A binder for this site on a NUDIX domain-containing protein from Ligilactobacillus faces a mixed chemical problem: it must cover aromatic and aliphatic side chains on strands and loops while accommodating nearby charges of both signs. Burying nonpolar surface is generally favorable, but burying an unpaired polar group is costly.

Target sequence: MKWENNYFEISGTENSFKIVQKTGGVVIAPQVLKKFILIRVKRMDQKEYWEFPRGFIENDESFEHGAIRELREEMNIVTSDIHDLGEIKIDSGLILSNVRMVLAKVPEYELSKIELQDSEKILDYRLFSIDELCNLIRNKELVDSFTRSICLELLLDKDI

Starting minibinder: MRDFGLDNLVKQFRDIQKMLVDEFGAASFSELSEEDFGDDEESKELWKILKKFAKYYNLPLDN

Backbone model:
Amino acid sequence: MKWENNYFEISGTENSFKIVQKTGGVVIAPQVLKKFILIRVKRMDQKEYWEFPRGFIENDESFEHGAIRELREEMNIVTSDIHDLGEIKIDSGLILSNVRMVLAKVPEYELSKIELQDSEKILDYRLFSIDELCNLIRNKELVDSFTRSICLELLLDKDI
Amino acid sequence: MRDFGLDNLVKQFRDIQKMLVDEFGAASFSELSEEDFGDDEESKELWKILKKFAKYYNLPLDN
């Protein structure tokens, strides 16, 4: 069988199916000096998590342009200094997707301009050093897979 | 904020569930049976896939 809409395709059988996410996604680590901006989000389980911001890429939009747009829309952050951190899969055994991790270098003067998009799900933001992020991971307090994956990339990159 | 990942996928699956319920005339998704689909093998297979997905992610069949 095959079912699709503008965002997803489902194909196969009960015992051997796959899901294709048609539009790509971007997960963004906004960096100010030596610290990183995470948002506090409320998820389906009604629990709150620290996460890097993320969003869909629009109609033939590059992941660079998508990251710039998402930061402006969600946080009122203006930057064009985007660095590719590579691809990540949501669930490679089931979900085929085009998700990119990116680093966004944000000028320090943008901090005073941060304004979270009015949303029941986005509750707060905070700056974390890489050492503070490592402590969250050690304490099992940073559980979002995209956020942990970017943290790994940051730890492997000596220039960050 | 346009979110992606599991939350958005669940929302899409809920929309497909409602489409099947409306098209095949059940009271809810969990009350659909194989007989309800008749010869529509594609809708039947989609229904089976949605049940398996819900099981994989420990999601209720009805919202």

All structures and outcomes here were computed, not measured, with each effect judged by comparing scores for predicted interfaces. Each variant was built on the parent sequence, the best design up to that point. Residues belong to the binder unless labelled as the target's.

## Variant 1

R2→K/D7→W replaced an N-terminal loop arginine that hydrogen-bonded backbone to backbone with target F56, and a first-helix aspartate paired with target R43. The variant underperformed in silico and was dropped. K2 paired with target E58 but approached the like-charged target R69, while W7 touched only target M44. Losing the original polar contacts probably outweighed the new one.

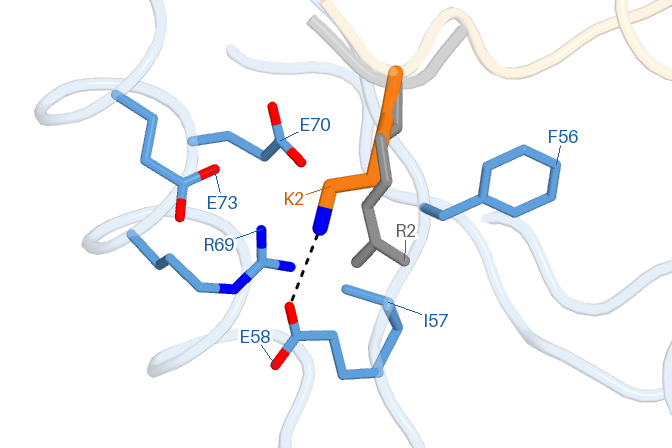
R2→K near target F56, E58 and R69, with the old side chain gray, the new one orange and target residues blue. Each close-up shows one of several predicted models, with close polar atoms joined by dashes; the description keeps to bonds found in a majority of the models.

## Variant 2

F4→P/N8→F/E42→D/Y56→R altered both helices and the N-terminal loop. F4 had filled a pocket including target V26, V99 and F146, while N8, E42 and Y56 touched target F56, M1 and F17, respectively. This variant scored far above the start and became the parent sequence.

P4 lay more shallowly, with a backbone hydrogen bond to target R54. F8 joined the aromatic cluster of target Y7, F8 and F56, D42 kept its neighbor, and R56 formed a salt bridge with target D91. Loop rigidity, aromatic burial and charge pairing could all have contributed.

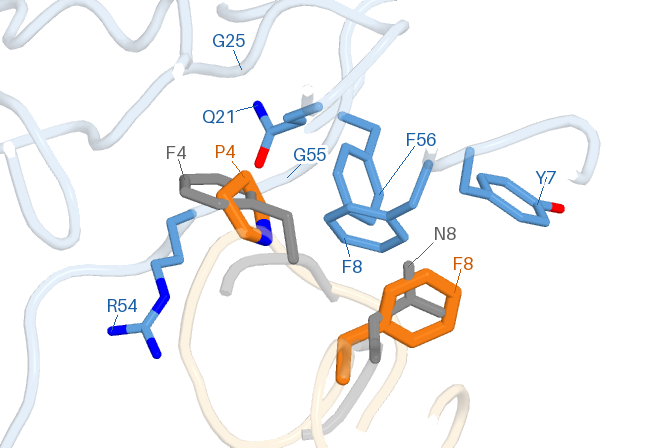
F4→P and N8→F near target Y7, F8, R54, G55 and F56.

## Variant 3

L9→M/A27→K changed a first-helix leucine nestled against target F8, I19 and I95, and a loop alanine with no consistent target contact. The result was expected to be a stronger binder and was carried forward. M9 kept the same neighbors, K27 stayed clear, and K52 gained a hydrogen bond to target N15. Flexible methionine may have fitted better, though its effect was not isolated.

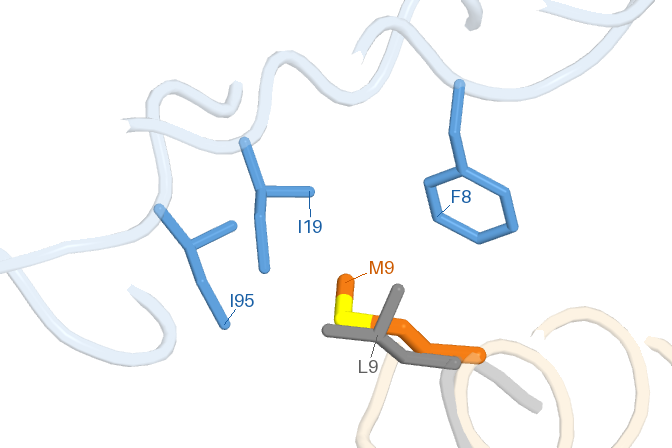
L9→M among target F8, I19 and I95.

## Variant 4

E45→R/F53→L/R56→Q/L59→M altered the second helix and tail. E45 had bonded to the backbone of target E14 despite their like charges, F53 touched target I19, R56 paired with target D91, and L59 grazed target M44. The variant was far inferior by the score and was discarded. R45 gained a salt bridge to target E14 and L53 also reached target F17, but the bridges from positions 56 and 7 vanished, plausibly costing more.

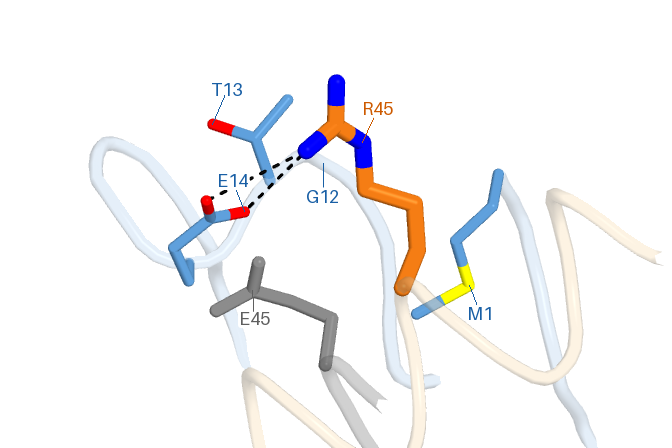
E45→R beside target M1, T13 and E14.

## Variant 5

D7→E lengthened the acid that paired with target R43 and hydrogen-bonded to the backbone of target M44. The score was essentially unchanged, so the parent sequence stayed. Glutamate kept both interactions, suggesting that the extra methylene was tolerated while the carboxylate remained.

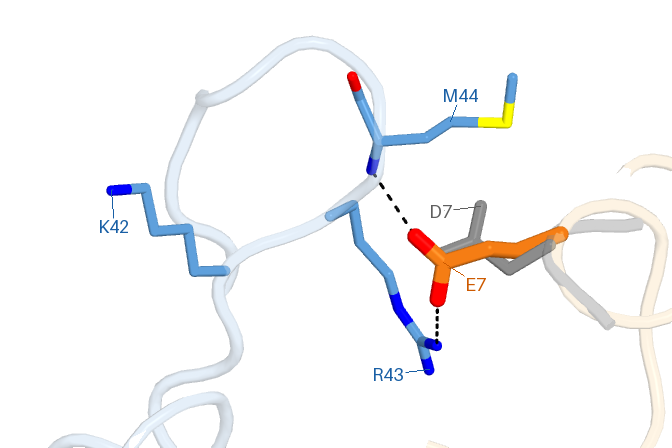
D7→E beside target R43 and M44.

## Variant 6

E45→R/I49→E/F53→M/R56→G changed second-helix residues that touched target E14, I10, I19 and D91, respectively, among others. It scored far below the parent sequence and was dropped. The model could not place it reliably, so its contacts were unknown. A charge on a hydrophobic face and a helix-destabilizing glycine were both plausible liabilities.

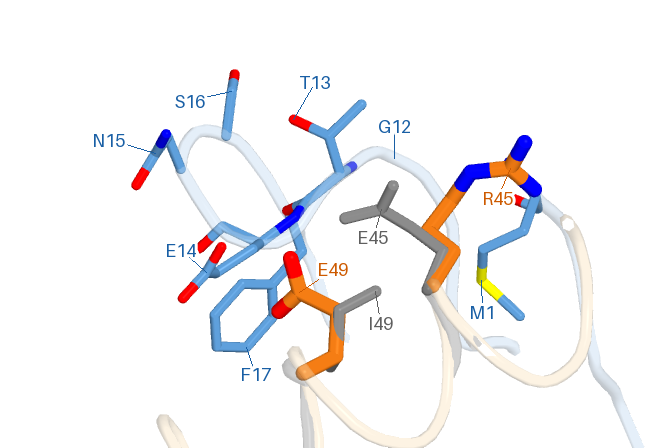
I49→E and E45→R near target M1, T13, E14 and F17, with the variant laid onto the parent sequence's pose.

## Variant 7

R2→L/D7→E replaced the arginine lying against target Y7 and F56, and the aspartate paired with target R43. The pair was expected to reduce affinity and was not kept. L2 had the same neighbors and E7 retained the salt bridge, but P4 lost its hydrogen bond to target R54. Because D7→E alone had been neutral, leucine was the likelier cause, perhaps because arginine suits aromatic neighbors better.

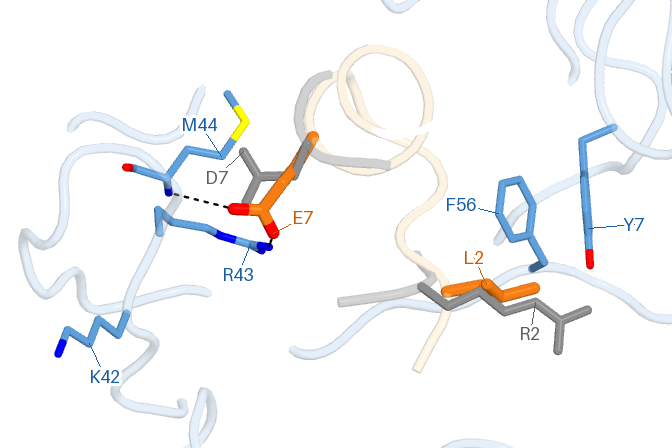
D7→E and R2→L near target R43, M44, Y7 and F56.

## Variant 8

G5→L/Y57→F enlarged a loop glycine that skimmed target Q21, R54, I90 and F146, and removed the hydroxyl from a second-helix tyrosine hydrogen-bonded to target D91. It underperformed badly in silico and was set aside. No dependable binding arrangement emerged; crowding at position 5 or the missing hydroxyl might have been responsible.

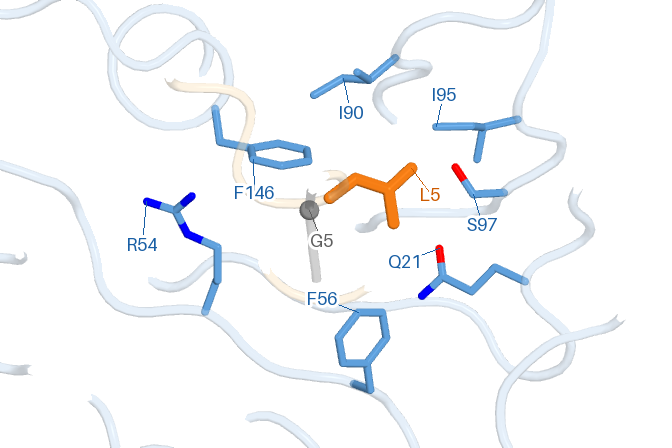
G5→L near target Q21, R54, I90 and F146.

## Variant 9

R2→M/F13→W changed the arginine beside target Y7 and F56, and a first-helix phenylalanine against target I10 and I19. The variant was expected to be a much weaker binder and went no further. Both new residues kept those neighbors, but D7 lost its bond to the backbone of target M44. The bulkier ring or the missing arginine may have shifted the fit.

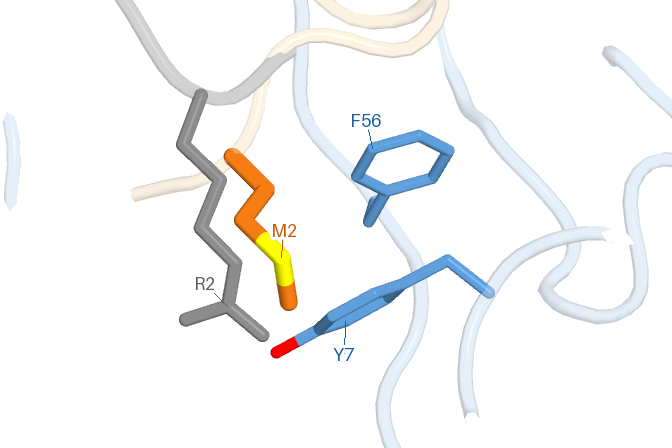
R2→M beside target Y7 and F56.

## Variant 10

D7→S shortened and neutralized the residue engaging target R43 and M44. The score fell far below that of the parent sequence, which was retained. Serine only brushed target R43, and P4 lost its bond to target R54. Together with the tolerated glutamate, this pointed to a need for a carboxylate here.

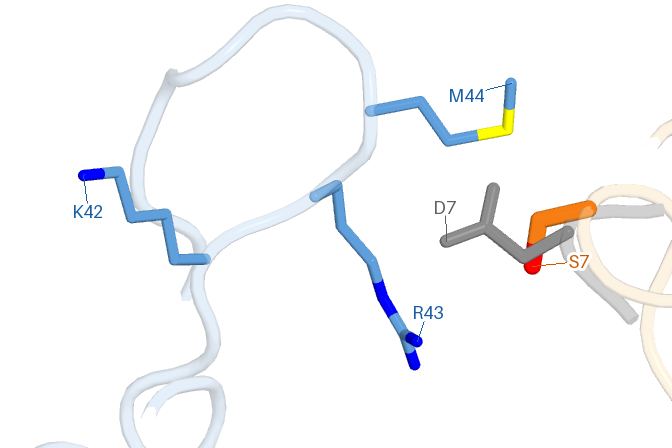
D7→S beside target R43 and M44.

## Variant 11

K11→E reversed the charge of a first-helix residue with no persistent target contact. It outperformed the parent sequence in silico and replaced it. E11 also stayed off the target, although F13 gained contacts with target W3 and F8, and Y57 settled against target D91. Any benefit was presumably indirect, through overall charge or helix positioning.

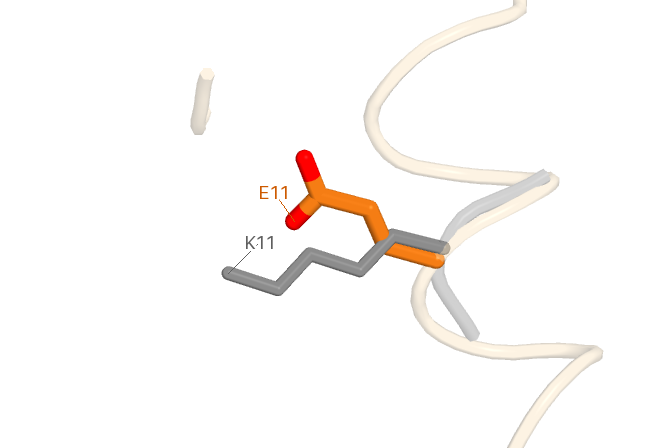
K11→E, with no target residue close enough to be drawn.

## Variant 12

D3→W/I16→Y replaced a loop aspartate bridging target R43 and R54, and a first-helix isoleucine touching target W3. The combination was expected to reduce affinity sharply and was discarded. Y16 added hydrogen bonds to the backbone of target E4 and N5, but the binder's W3 merely rested against target R54. The lost salt bridges probably outweighed the gains.

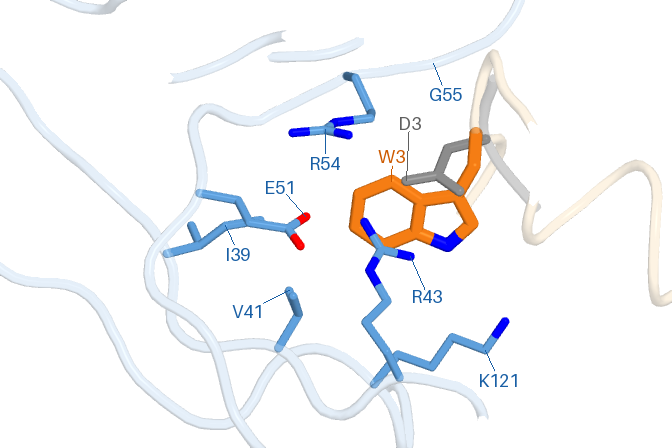
D3→W near target R43 and R54.

## Variant 13

F8→Y added a hydroxyl to the ring lying among target Y7, F8 and F56. This was far inferior by the score, so phenylalanine stayed. Tyrosine kept the same neighbors, while the contacts gained in variant 11 disappeared. The hydroxyl may have been costly to bury, though the contacts did not explain so large a drop.

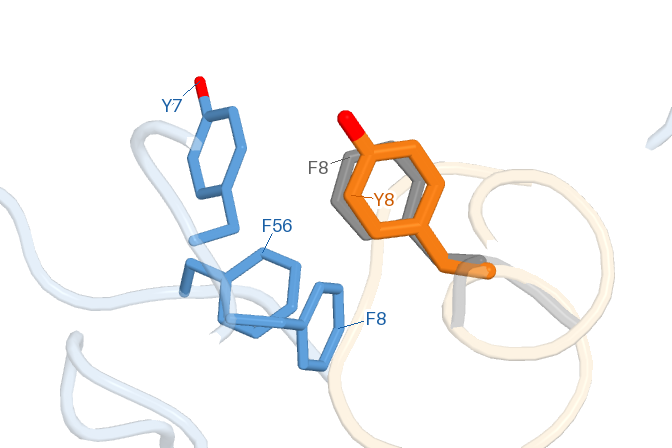
F8→Y among target Y7, F8 and F56.

## Variant 14

L46→F/K48→M changed second-helix residues, the leucine touching target M1, W3 and I10, and the lysine touching target E14. The variant scored below the parent sequence and was dropped. F46 exchanged target I10 for target K2, and M48 remained beside target E14 without a complementary charge. Either poorer shape or weaker electrostatic attraction could have been responsible.

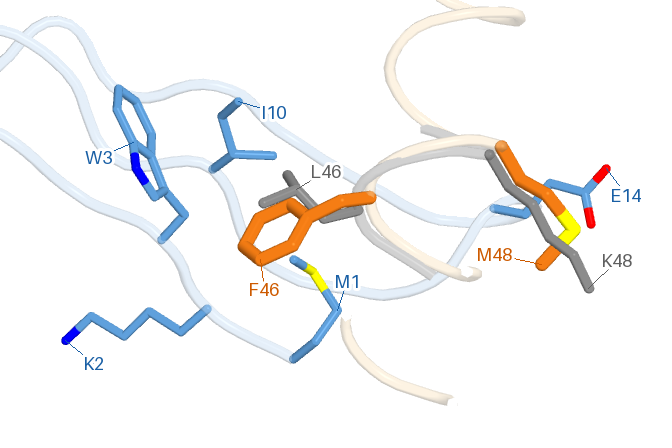
L46→F and K48→M near target M1, K2, W3, I10 and E14.

## Variant 15

D7→M/E45→Q neutralized the acid paired with target R43 and the one near target E14. A much weaker binder was predicted, and neither substitution was kept. Q45 preserved its backbone hydrogen bond without the charge repulsion, whereas M7 made only nonpolar contacts with target R43 and M44. Given the serine result, the missing carboxylate at position 7 was the likelier cause.

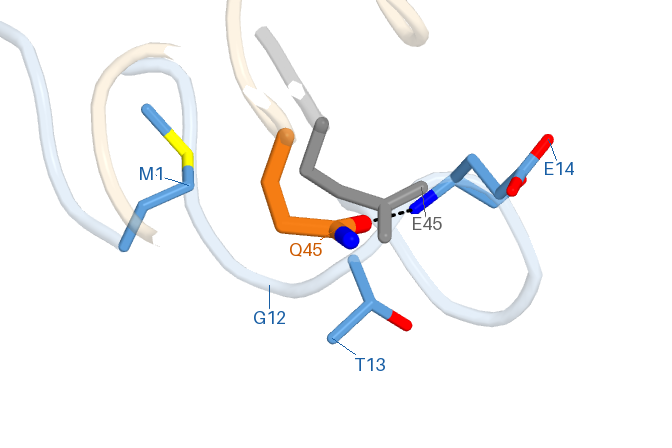
E45→Q beside target M1, T13 and E14.

## Variant 16

M1→V/D3→Y replaced the terminal methionine touching target V41, K121 and I122, and the aspartate bridging target R43 and R54. It underperformed by a wide margin in silico and was discarded. V1 scarcely reached the target, and Y3 lay against target R54 without salt bridges. This again suggested that an aromatic ring could not replace the acid, although the shortened first residue may also have mattered.

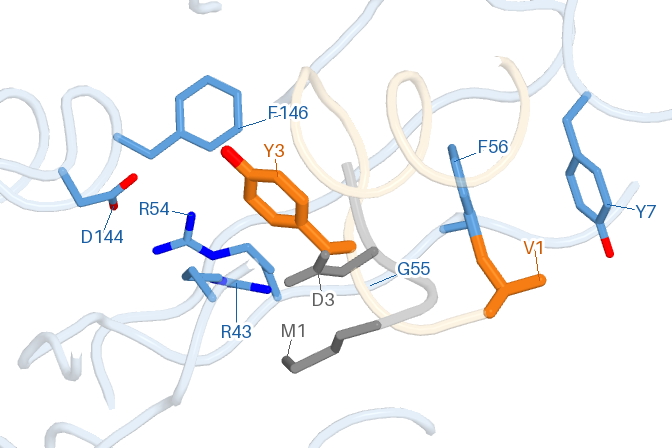
D3→Y and M1→V near target R43, R54 and F56.

## Variant 17

F53→M replaced the second-helix ring touching target I19. It was inferior by the score, leaving the parent sequence in place. Methionine additionally reached target F17 and L94, but F13 lost target W3 and F8. The rigid ring may have supported neighboring side chains better.

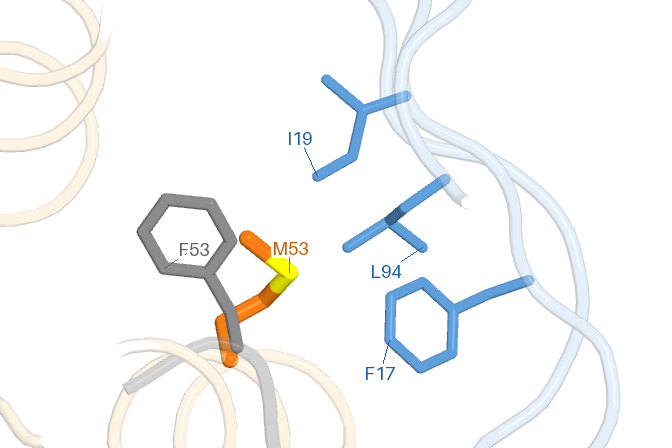
F53→M among target F17, I19 and L94.

## Variant 18

P4→H replaced the loop proline that lay along target R54, G55 and F56 and hydrogen-bonded to R54 through its backbone. The substitution was expected to reduce affinity greatly and was not kept. Histidine entered the pocket once occupied by F4 and bonded to the backbone of target V26, but lost the bond to target R54. That bond and proline's rigidity apparently mattered more than filling the pocket.

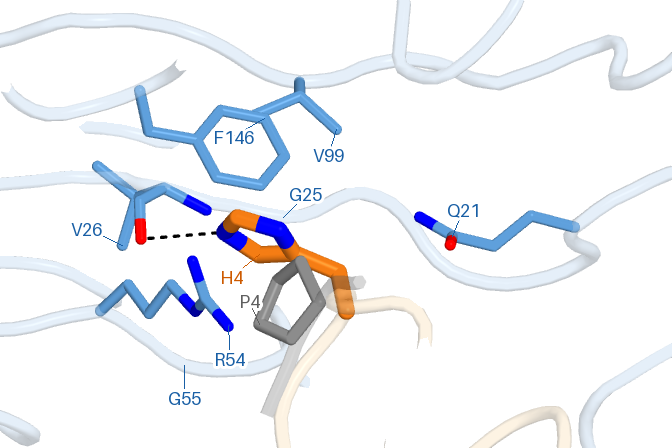
P4→H near target V26, R54, V99 and F146.

## What the target wants

The best design was variant 11, carrying F4→P/N8→F/L9→M/K11→E/A27→K/E42→D/Y56→R. It scored far above the start, with a confidently predicted interface.

Final sequence: MRDPGLDFMVEQFRDIQKMLVDEFGAKSFSELSEEDFGDDEDSKELWKILKKFAKRYNLPLDN

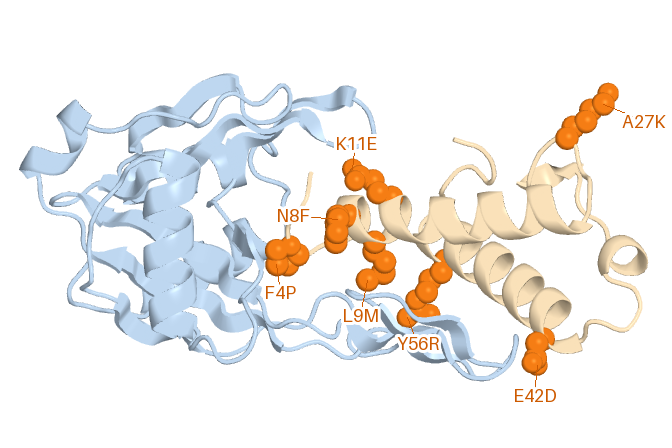
The final complex, with the target pale blue, the binder pale orange and side chains differing from the start as orange spheres.

The predictions favored an acid at position 7 for target R43, proline at 4 beside target R54, and phenylalanine at 8 in the aromatic cluster. Hydrophobic M9, F13, L46, I49 and F53 covered the target's strands, with the ring at 53 preferred over methionine. Evidence from combined substitutions, which was less certain, also favored arginine at 2, aspartate at 3 for the target's arginines, glycine at 5, and R56 and Y57 facing target D91. Away from the interface, glutamate was preferred to lysine at 11.

The predictions argued against neutralizing positions 3 or 7, adding a hydroxyl at 8, or gaining extra contacts at the expense of the N-terminal loop's hydrogen bonds and salt bridges.